Binder substitutions against ribosomal protein bS6

An exposed leucine, flanked by a histidine and an isoleucine on a β-strand, marks the site considered here on small ribosomal subunit protein bS6 from Bacillota. Nothing has been assayed, so all structures and effects on binding are predictions.

The target sequence is: MGAKKASRRPKLGGANMKKYEIMYILNATLEETARKEEVSKLQSILEKNGAKVTDTKEWGVKDLAYPIKKQSKGYYVVLKVSAEAASLKEFDRLAKLDTNVIRHLITVDQD

The starting minibinder, of 82 residues, is: QNDEYFAFSGPLNALFKRVLSAVLKAIRRYSGKERKEARIAYKKLLAAAREALLKGKPSEAEVQKKINALKRKYPEYFIDDQ

Computed backbone of the complex, before any changes:
């Protein structure tokens, strides 16, 4: 961690931070308590890595058109996040390892 | 542009990343009406990516048809699509 080289990054204007939208789908069989813990865990991953979660929308349980990881339903959450790309790369890595996360998308937020 | 991050954990991840990156370049290059059109195209592609997650697997052919239509309509947006 501590080794960052040529850190001539402009501090003026916050040019490193960009707005992103993250959608992730949780295992719909999680009990409400476990689901809330999972949502909190995923938000903490972002914040621990320097991201700011500016909005969270829980779209709820939706049918999947085909089974994904043996699930026919998923619980959808959409985040708006201000972050550097490195923070999102770490979120992506950990989301791929998280067995409660069926799918996720990270895209640049254009509104 | 190189610092932006995209991730899709579903099918056709590389294709969606490539197309969305191209349209983002177009959004940055243009202003006025052309930029507004590129933002609309971006939102349509994002909606398609979300639909792929819900439907599970739009065929690669269906996604490629949408990409080809965009390349024909906005060829300048895909100059870097190599």
């Amino acid at each position: 961690m501590g080794a960052k080289k040529a850190s001539r990054r402009p501090k003026l204007g916050g040019a490193n931070m960009k707005k992103y939208e993250i959608m992730y789908i949780l295992n719909a069989t999680l009990e409400e308590t476990a689901r809330k813990e999972e949502v909190s865990k995923l938000q903490s991953i972002l914040e621990k890595n320097g991201a700011k979660v500016t909005d969270t929308k829980e779209w709820g349980v939706k049918d999947l058109a085909y089974p994904i990881k043996k699930q026919s339903k998923g619980y959808y959450v959409v985040l708006k996040v201000s972050a550097e790309a490195a923070s999102l790369k770490e979120f992506d890595r950990l989301a791929k390892l998280d067995t409660n996360v069926i799918r996720h998308l990270i895209t640049v937020d254009q509104d | 542009q190189n610092d932006e991050y995209f991730a899709f954990s579903g099918p056709l991840n590389a294709l969606f990343k490539r197309v969305l990156s191209a349209v983002l370049k177009a959004i940055r290059r243009y202003s006025g009406k052309e930029r507004k059109e590129a933002r609309i195209a971006y939102k349509k592609l994002l909606a398609a990516a979300r639909e792929a997650l819900l439907k599970g697997k739009p065929s690669e052919a269906e996604v490629q048809k949408k990409i080809n239509a965009l390349k024909r309509k906005y060829p300048e947006y895909f100059i870097d699509d190599q």

The starting design, which has no reliable placement on the target, serves as the first running best.

According to the prediction, Lys55Phe makes the binder better at holding the target. The design now takes a definite position, although the new loop phenylalanine only grazes target Ala65, too little to explain the gain. The substitution is carried forward.

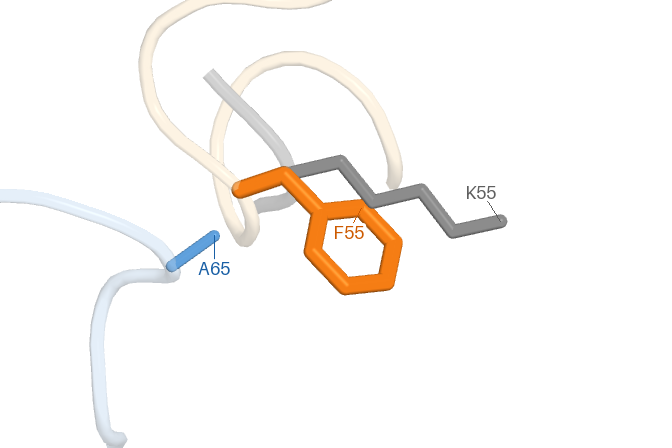
Lys55Phe beside target Ala65, with the old side chain gray, the new one orange and target residues blue. Here and below, any dashes link polar atoms that lie close in one sampled model; some don't hold up in repeat predictions, and the text doesn't count them.

Predicted affinity after Ser9Tyr stands far below that of the running best. The loop serine hydrogen-bonds to the backbone of target His104 through both its backbone and its hydroxyl. With tyrosine there is no dependable complex, probably because the ring cannot fit so close to the strand. Ser9 stays.

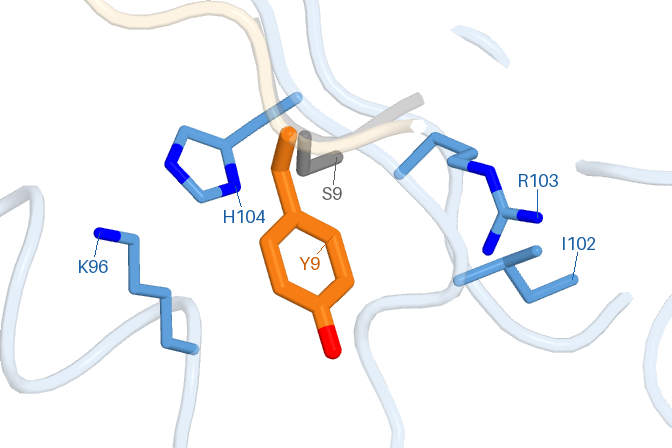
Ser9Tyr with target Lys96, Ile102, Arg103 and His104.

Against the running best, Tyr5Gln + Phe6Leu + Ala7Gly is predicted to leave a much poorer binder. In the unchanged loop, Tyr5 lies among target Tyr20, Ala85, Leu88, Lys89 and Ile106 and hydrogen-bonds to Asp92. Binder Phe6 rests on target Thr107, and Ala7 pairs backbones with target Ile106. The variant cannot be placed reliably and is dropped, with lost aromatic surface and a looser backbone both plausible causes.

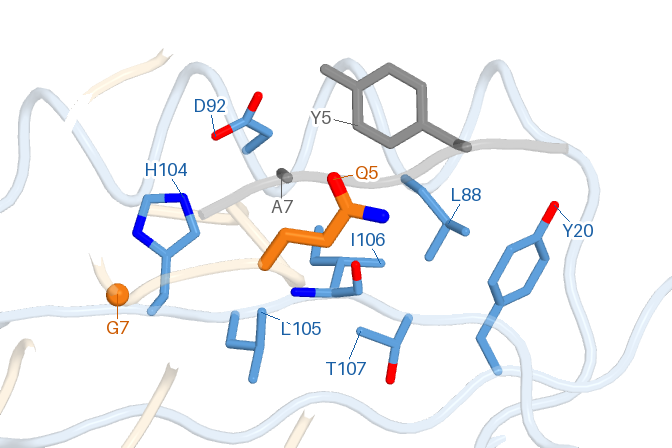
Tyr5Gln and Ala7Gly laid onto the earlier design's pose, with target Tyr20, Leu88, Asp92 and Ile106.

The Glu4Asp + Phe8Met + Leu54Val change is predicted to help binding greatly. Loop positions 4 and 8 keep their respective contacts with target Lys18 and Leu105, while position 54 in helix 2 moves from target Tyr76 to Leu64. Binder Asp3 gains a salt bridge to target Lys18, and the backbone bond from binder Leu53 switches from target Tyr76 to Arg103. The helix end may sit better, but no single substitution can be credited. All three are kept.

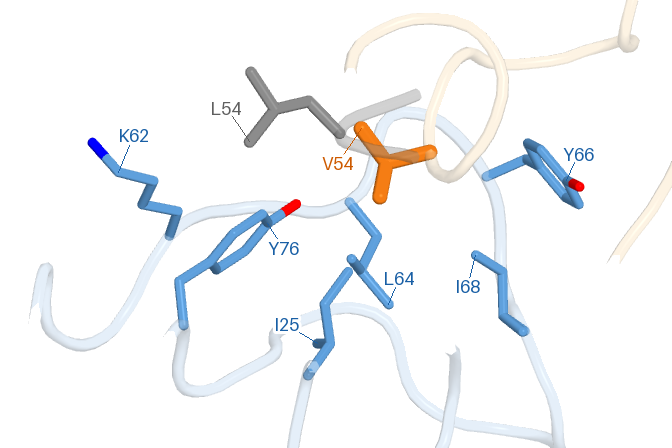
Leu54Val with target Leu64, Tyr66, Ile68 and Tyr76.

The Leu53Phe variant is expected to bind the target far worse. This helix 2 leucine lies against target Arg103 and Leu105. Phenylalanine also reaches target Met23, Ile25 and His104, but its backbone bond to Arg103 goes, and binder Val54 leaves target Leu64. The ring may wedge the helix out of place, and Leu53 stays.

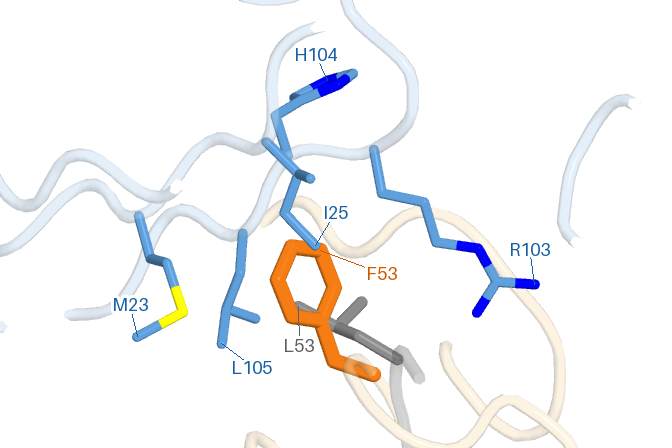
Leu53Phe among target Met23, Ile25, Arg103 and Leu105.

With Tyr42Phe, modelled binding drops sharply. The helix 2 tyrosine touches target Val108 and Gln110 and hydrogen-bonds to the Val108 backbone. Removing just the hydroxyl leaves no convincing complex, which suggests that this bond anchors the helix. Tyr42 is retained.

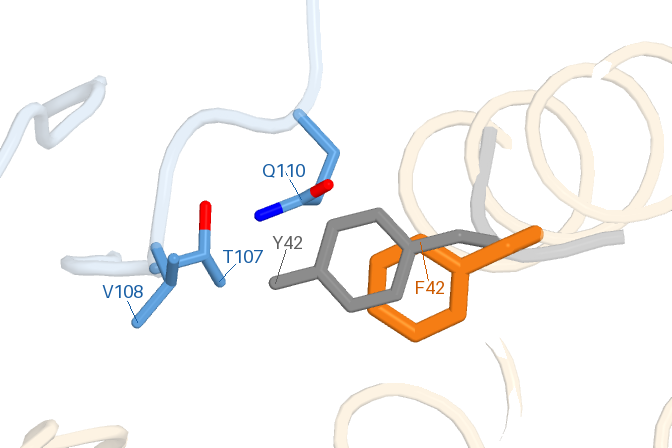
Tyr42Phe laid onto the earlier design's pose, with target Thr107, Val108 and Gln110.

According to the prediction, Asp3Tyr + Phe6Asp + Leu53Phe makes the binder much worse at holding the target. The set removes the charge paired with target Lys18 and puts a carboxylate where a ring covered target Leu105 and Thr107. Placement becomes uncertain and the set is dropped. Since Leu53Phe is unfavorable alone, the cost of the two loop substitutions is unknown.

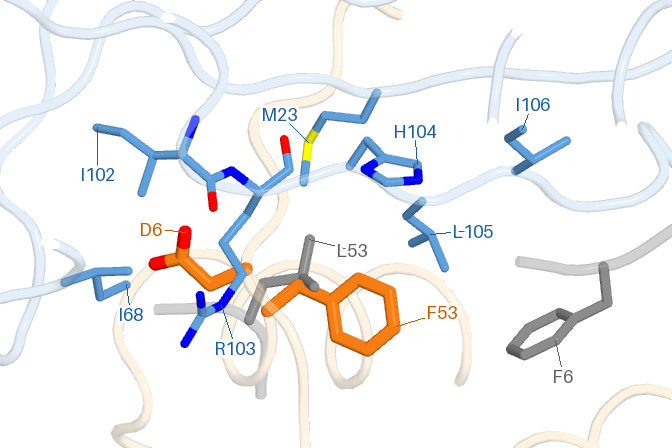
Leu53Phe and Phe6Asp laid onto the earlier design's pose, with target Met23, Arg103 and Leu105.

Computed affinity after Ala7Trp + Gly10Asp + Ile27Asn stands far below that of the running best. Binder Ala7 fits against target Asp92 and Ile106, Gly10 brushes target Arg103, and Ile27 in helix 1 meets target Gln110. The variant has no settled position and is discarded. Tryptophan may crowd the backbone pairing, though its effect is not isolated.

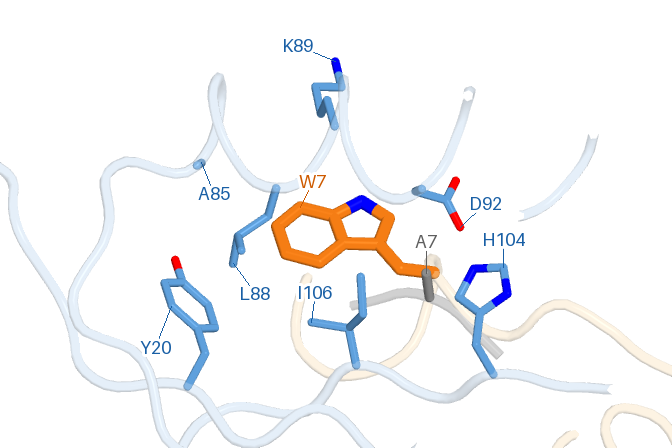
Ala7Trp with target Tyr20, Leu88, Asp92 and Ile106.

Against the running best, Met8Phe + Leu15Pro + Phe55Lys is predicted to give a far poorer binder. Positions 8 and 55 still touch target Leu105 and Ala65 respectively, but binder Phe6 leaves Leu105 and binder Leu53 loses its bond to target Arg103. Position 15 makes no lasting target contact, so proline may act by distorting helix 1. None is kept.

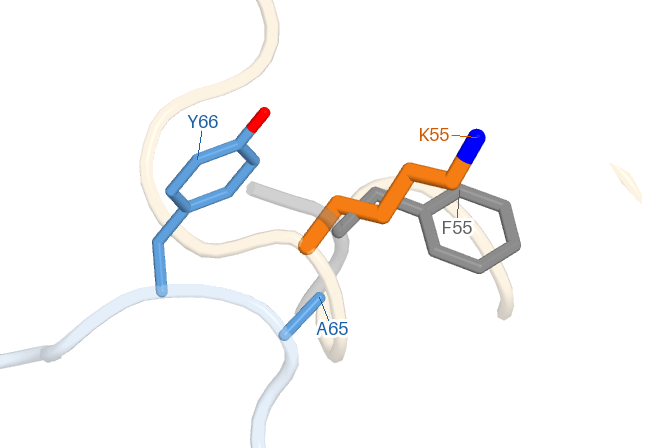
Phe55Lys beside target Ala65 and Tyr66.

The Leu20Phe change helps predicted binding. From helix 1, leucine scarcely reaches target Thr107, whereas phenylalanine rests against it. Filling that gap apparently outweighs losing the salt bridge from binder Asp3 to target Lys18 and the contact of binder Leu46 with Thr107. Phe20 joins the running best.

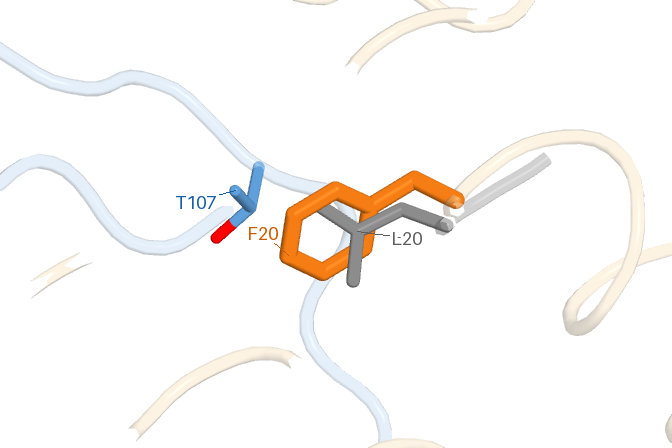
Leu20Phe beside target Thr107.

The Asp3Asn + Ala48Ile + Phe55Lys variant is expected to bind the target better. Where Asp3 only skimmed the surface, Asn3 hydrogen-bonds to target Lys18. The restored Lys55 lies along target Ala65 and Tyr66 and bonds through its backbone to Arg103, while position 48 in helix 2 still has no regular partner. The new polar contacts may account for the gain, and all three substitutions go forward.

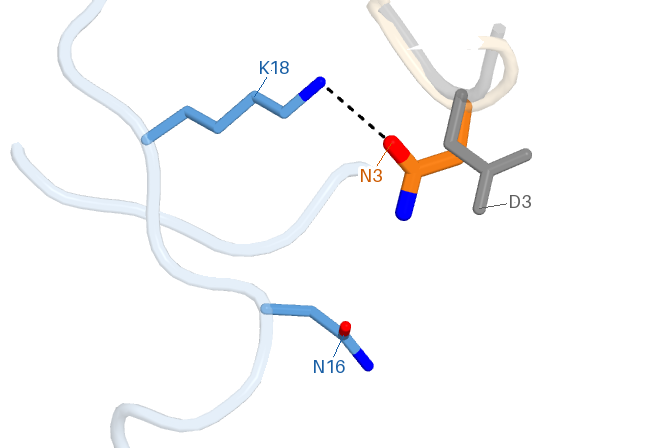
Asp3Asn near target Asn16 and Lys18.

With Met8Glu + Tyr42Asn + Leu53Met, modelled binding falls steeply. Glu8 sets a charge against the nonpolar target Leu105, and the shorter Asn42 lacks the bond to target Val108. Met53 extends to target Met23 and Ile25 but gives up the backbone bond to Arg103, as phenylalanine did. Any of these could contribute, and the set is dropped.

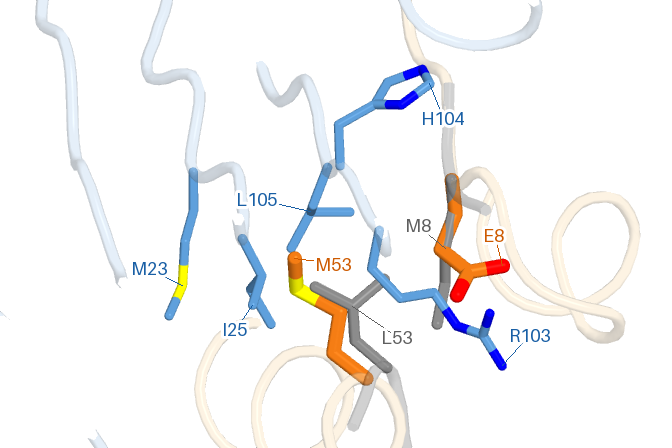
Leu53Met and Met8Glu with target Met23, Ile25, Arg103 and Leu105.

According to the prediction, Phe6Tyr + Leu24Lys + Leu53Ala makes the binder far worse at holding the target. Lysine adds charge where the helix 1 leucine met target Val108 and Gln110, alanine offers less surface to target Arg103 and Leu105, and position 6 gains a hydroxyl. No trustworthy complex emerges to distinguish these effects, and the running best stands.

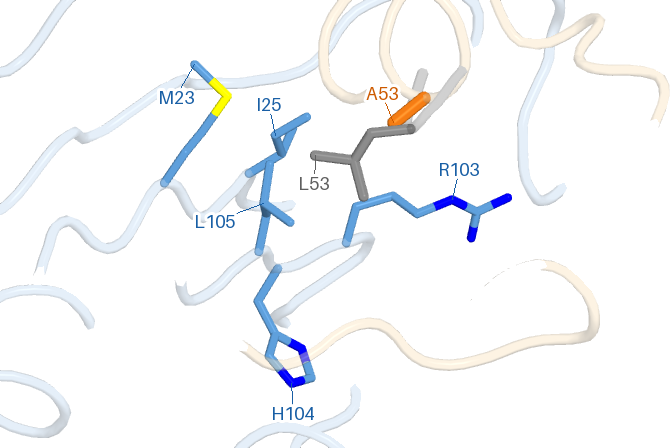
Leu53Ala laid onto the earlier design's pose, with target Arg103, His104 and Leu105.

Predicted affinity after Leu46Phe stands far below that of the running best. The helix 2 leucine lightly touches target Glu21, Leu105 and Thr107, and phenylalanine presses on them. However, binder Arg50 loses its salt bridge to target Glu21, Asn3 its bond to target Lys18, and Tyr42 its packing against target Val108. The bulk seems to displace useful contacts, so Leu46 stays.

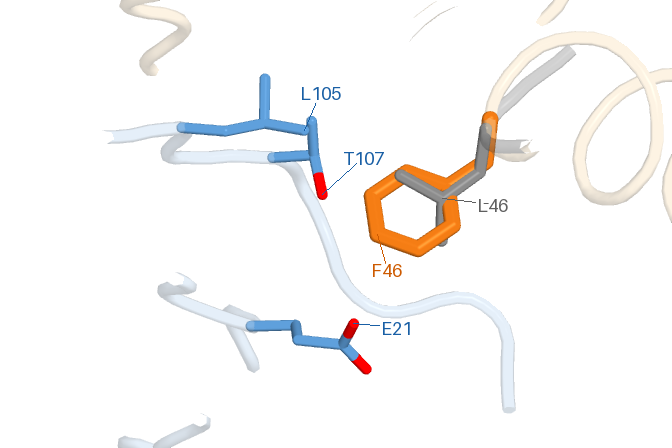
Leu46Phe with target Glu21, Leu105 and Thr107.

Against the running best, Ala49Ile is predicted to leave a much poorer binder. Isoleucine turns a glancing contact between helix 2 and target Leu105 into a firm one, but binder Ser9 loses a hydrogen bond to target His104, and Tyr42 again loses its packing against target Val108. The branched side chain may prop the surfaces apart. Ala49 is retained.

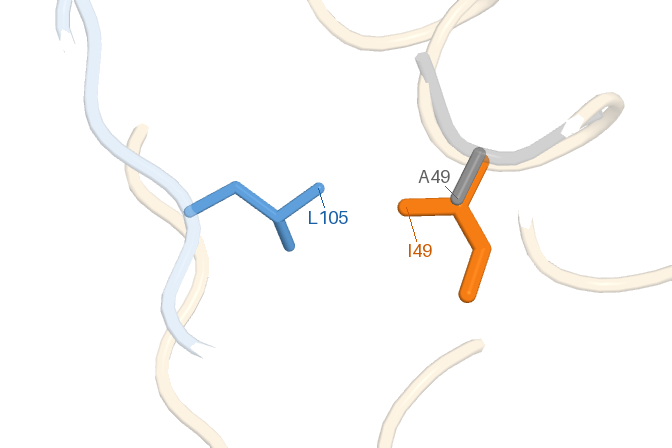
Ala49Ile beside target Leu105.

The Val54Ile change is about neutral for predicted binding. Both residues nestle against target Leu64, Ala65 and Tyr76 and pair backbones with Ala65, although isoleucine loses the bond to target Tyr66. The extra carbon appears tolerated without benefit, and Val54 stays.

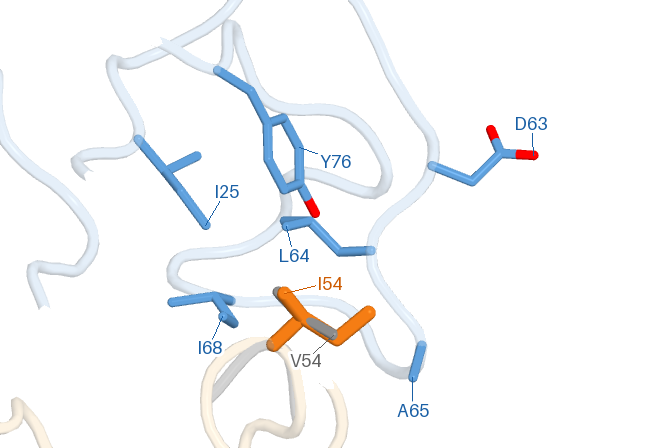
Val54Ile with target Leu64, Ala65, Ile68 and Tyr76.

The best design overall is the start with Asp3Asn + Glu4Asp + Phe8Met + Leu20Phe + Ala48Ile + Leu54Val. It is predicted to bind far better than the start, with a confidently modelled interface.

Its sequence is: QNNDYFAMSGPLNALFKRVFSAVLKAIRRYSGKERKEARIAYKKLLAIAREALVKGKPSEAEVQKKINALKRKYPEYFIDDQ

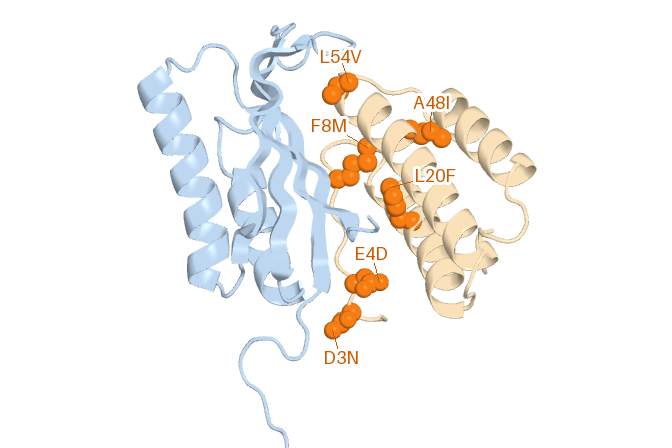
The final complex, with the target pale blue, the binder pale orange and side chains that differ from the start as orange spheres.

The predictions favor a binder whose N-terminal loop pairs with the target strand at His104 and Ile106, using a small residue at position 7 and serine at 9. Around these, the best design has tyrosine at 5 against the target helix, nonpolar residues at 6 and 8 over target Leu105, and asparagine and aspartate at 3 and 4 facing target Lys18. Apart from Ser9, the evidence for these loop choices comes from combined substitutions.

On the binder's helices, the predictions favor phenylalanine at 20 to reach target Thr107, tyrosine at 42 to bond with the target Val108 backbone, leucine at 53 beside target Arg103, and valine or isoleucine at 54 against the target loop around Leu64. They disfavor removing the hydroxyl at 42, adding bulk at 9, 46, 49 or 53 and, less certainly, placing charge at 6, 8 or 24 or proline in helix 1. Around target Leu105, extra packing is best avoided when it costs an existing hydrogen bond or salt bridge.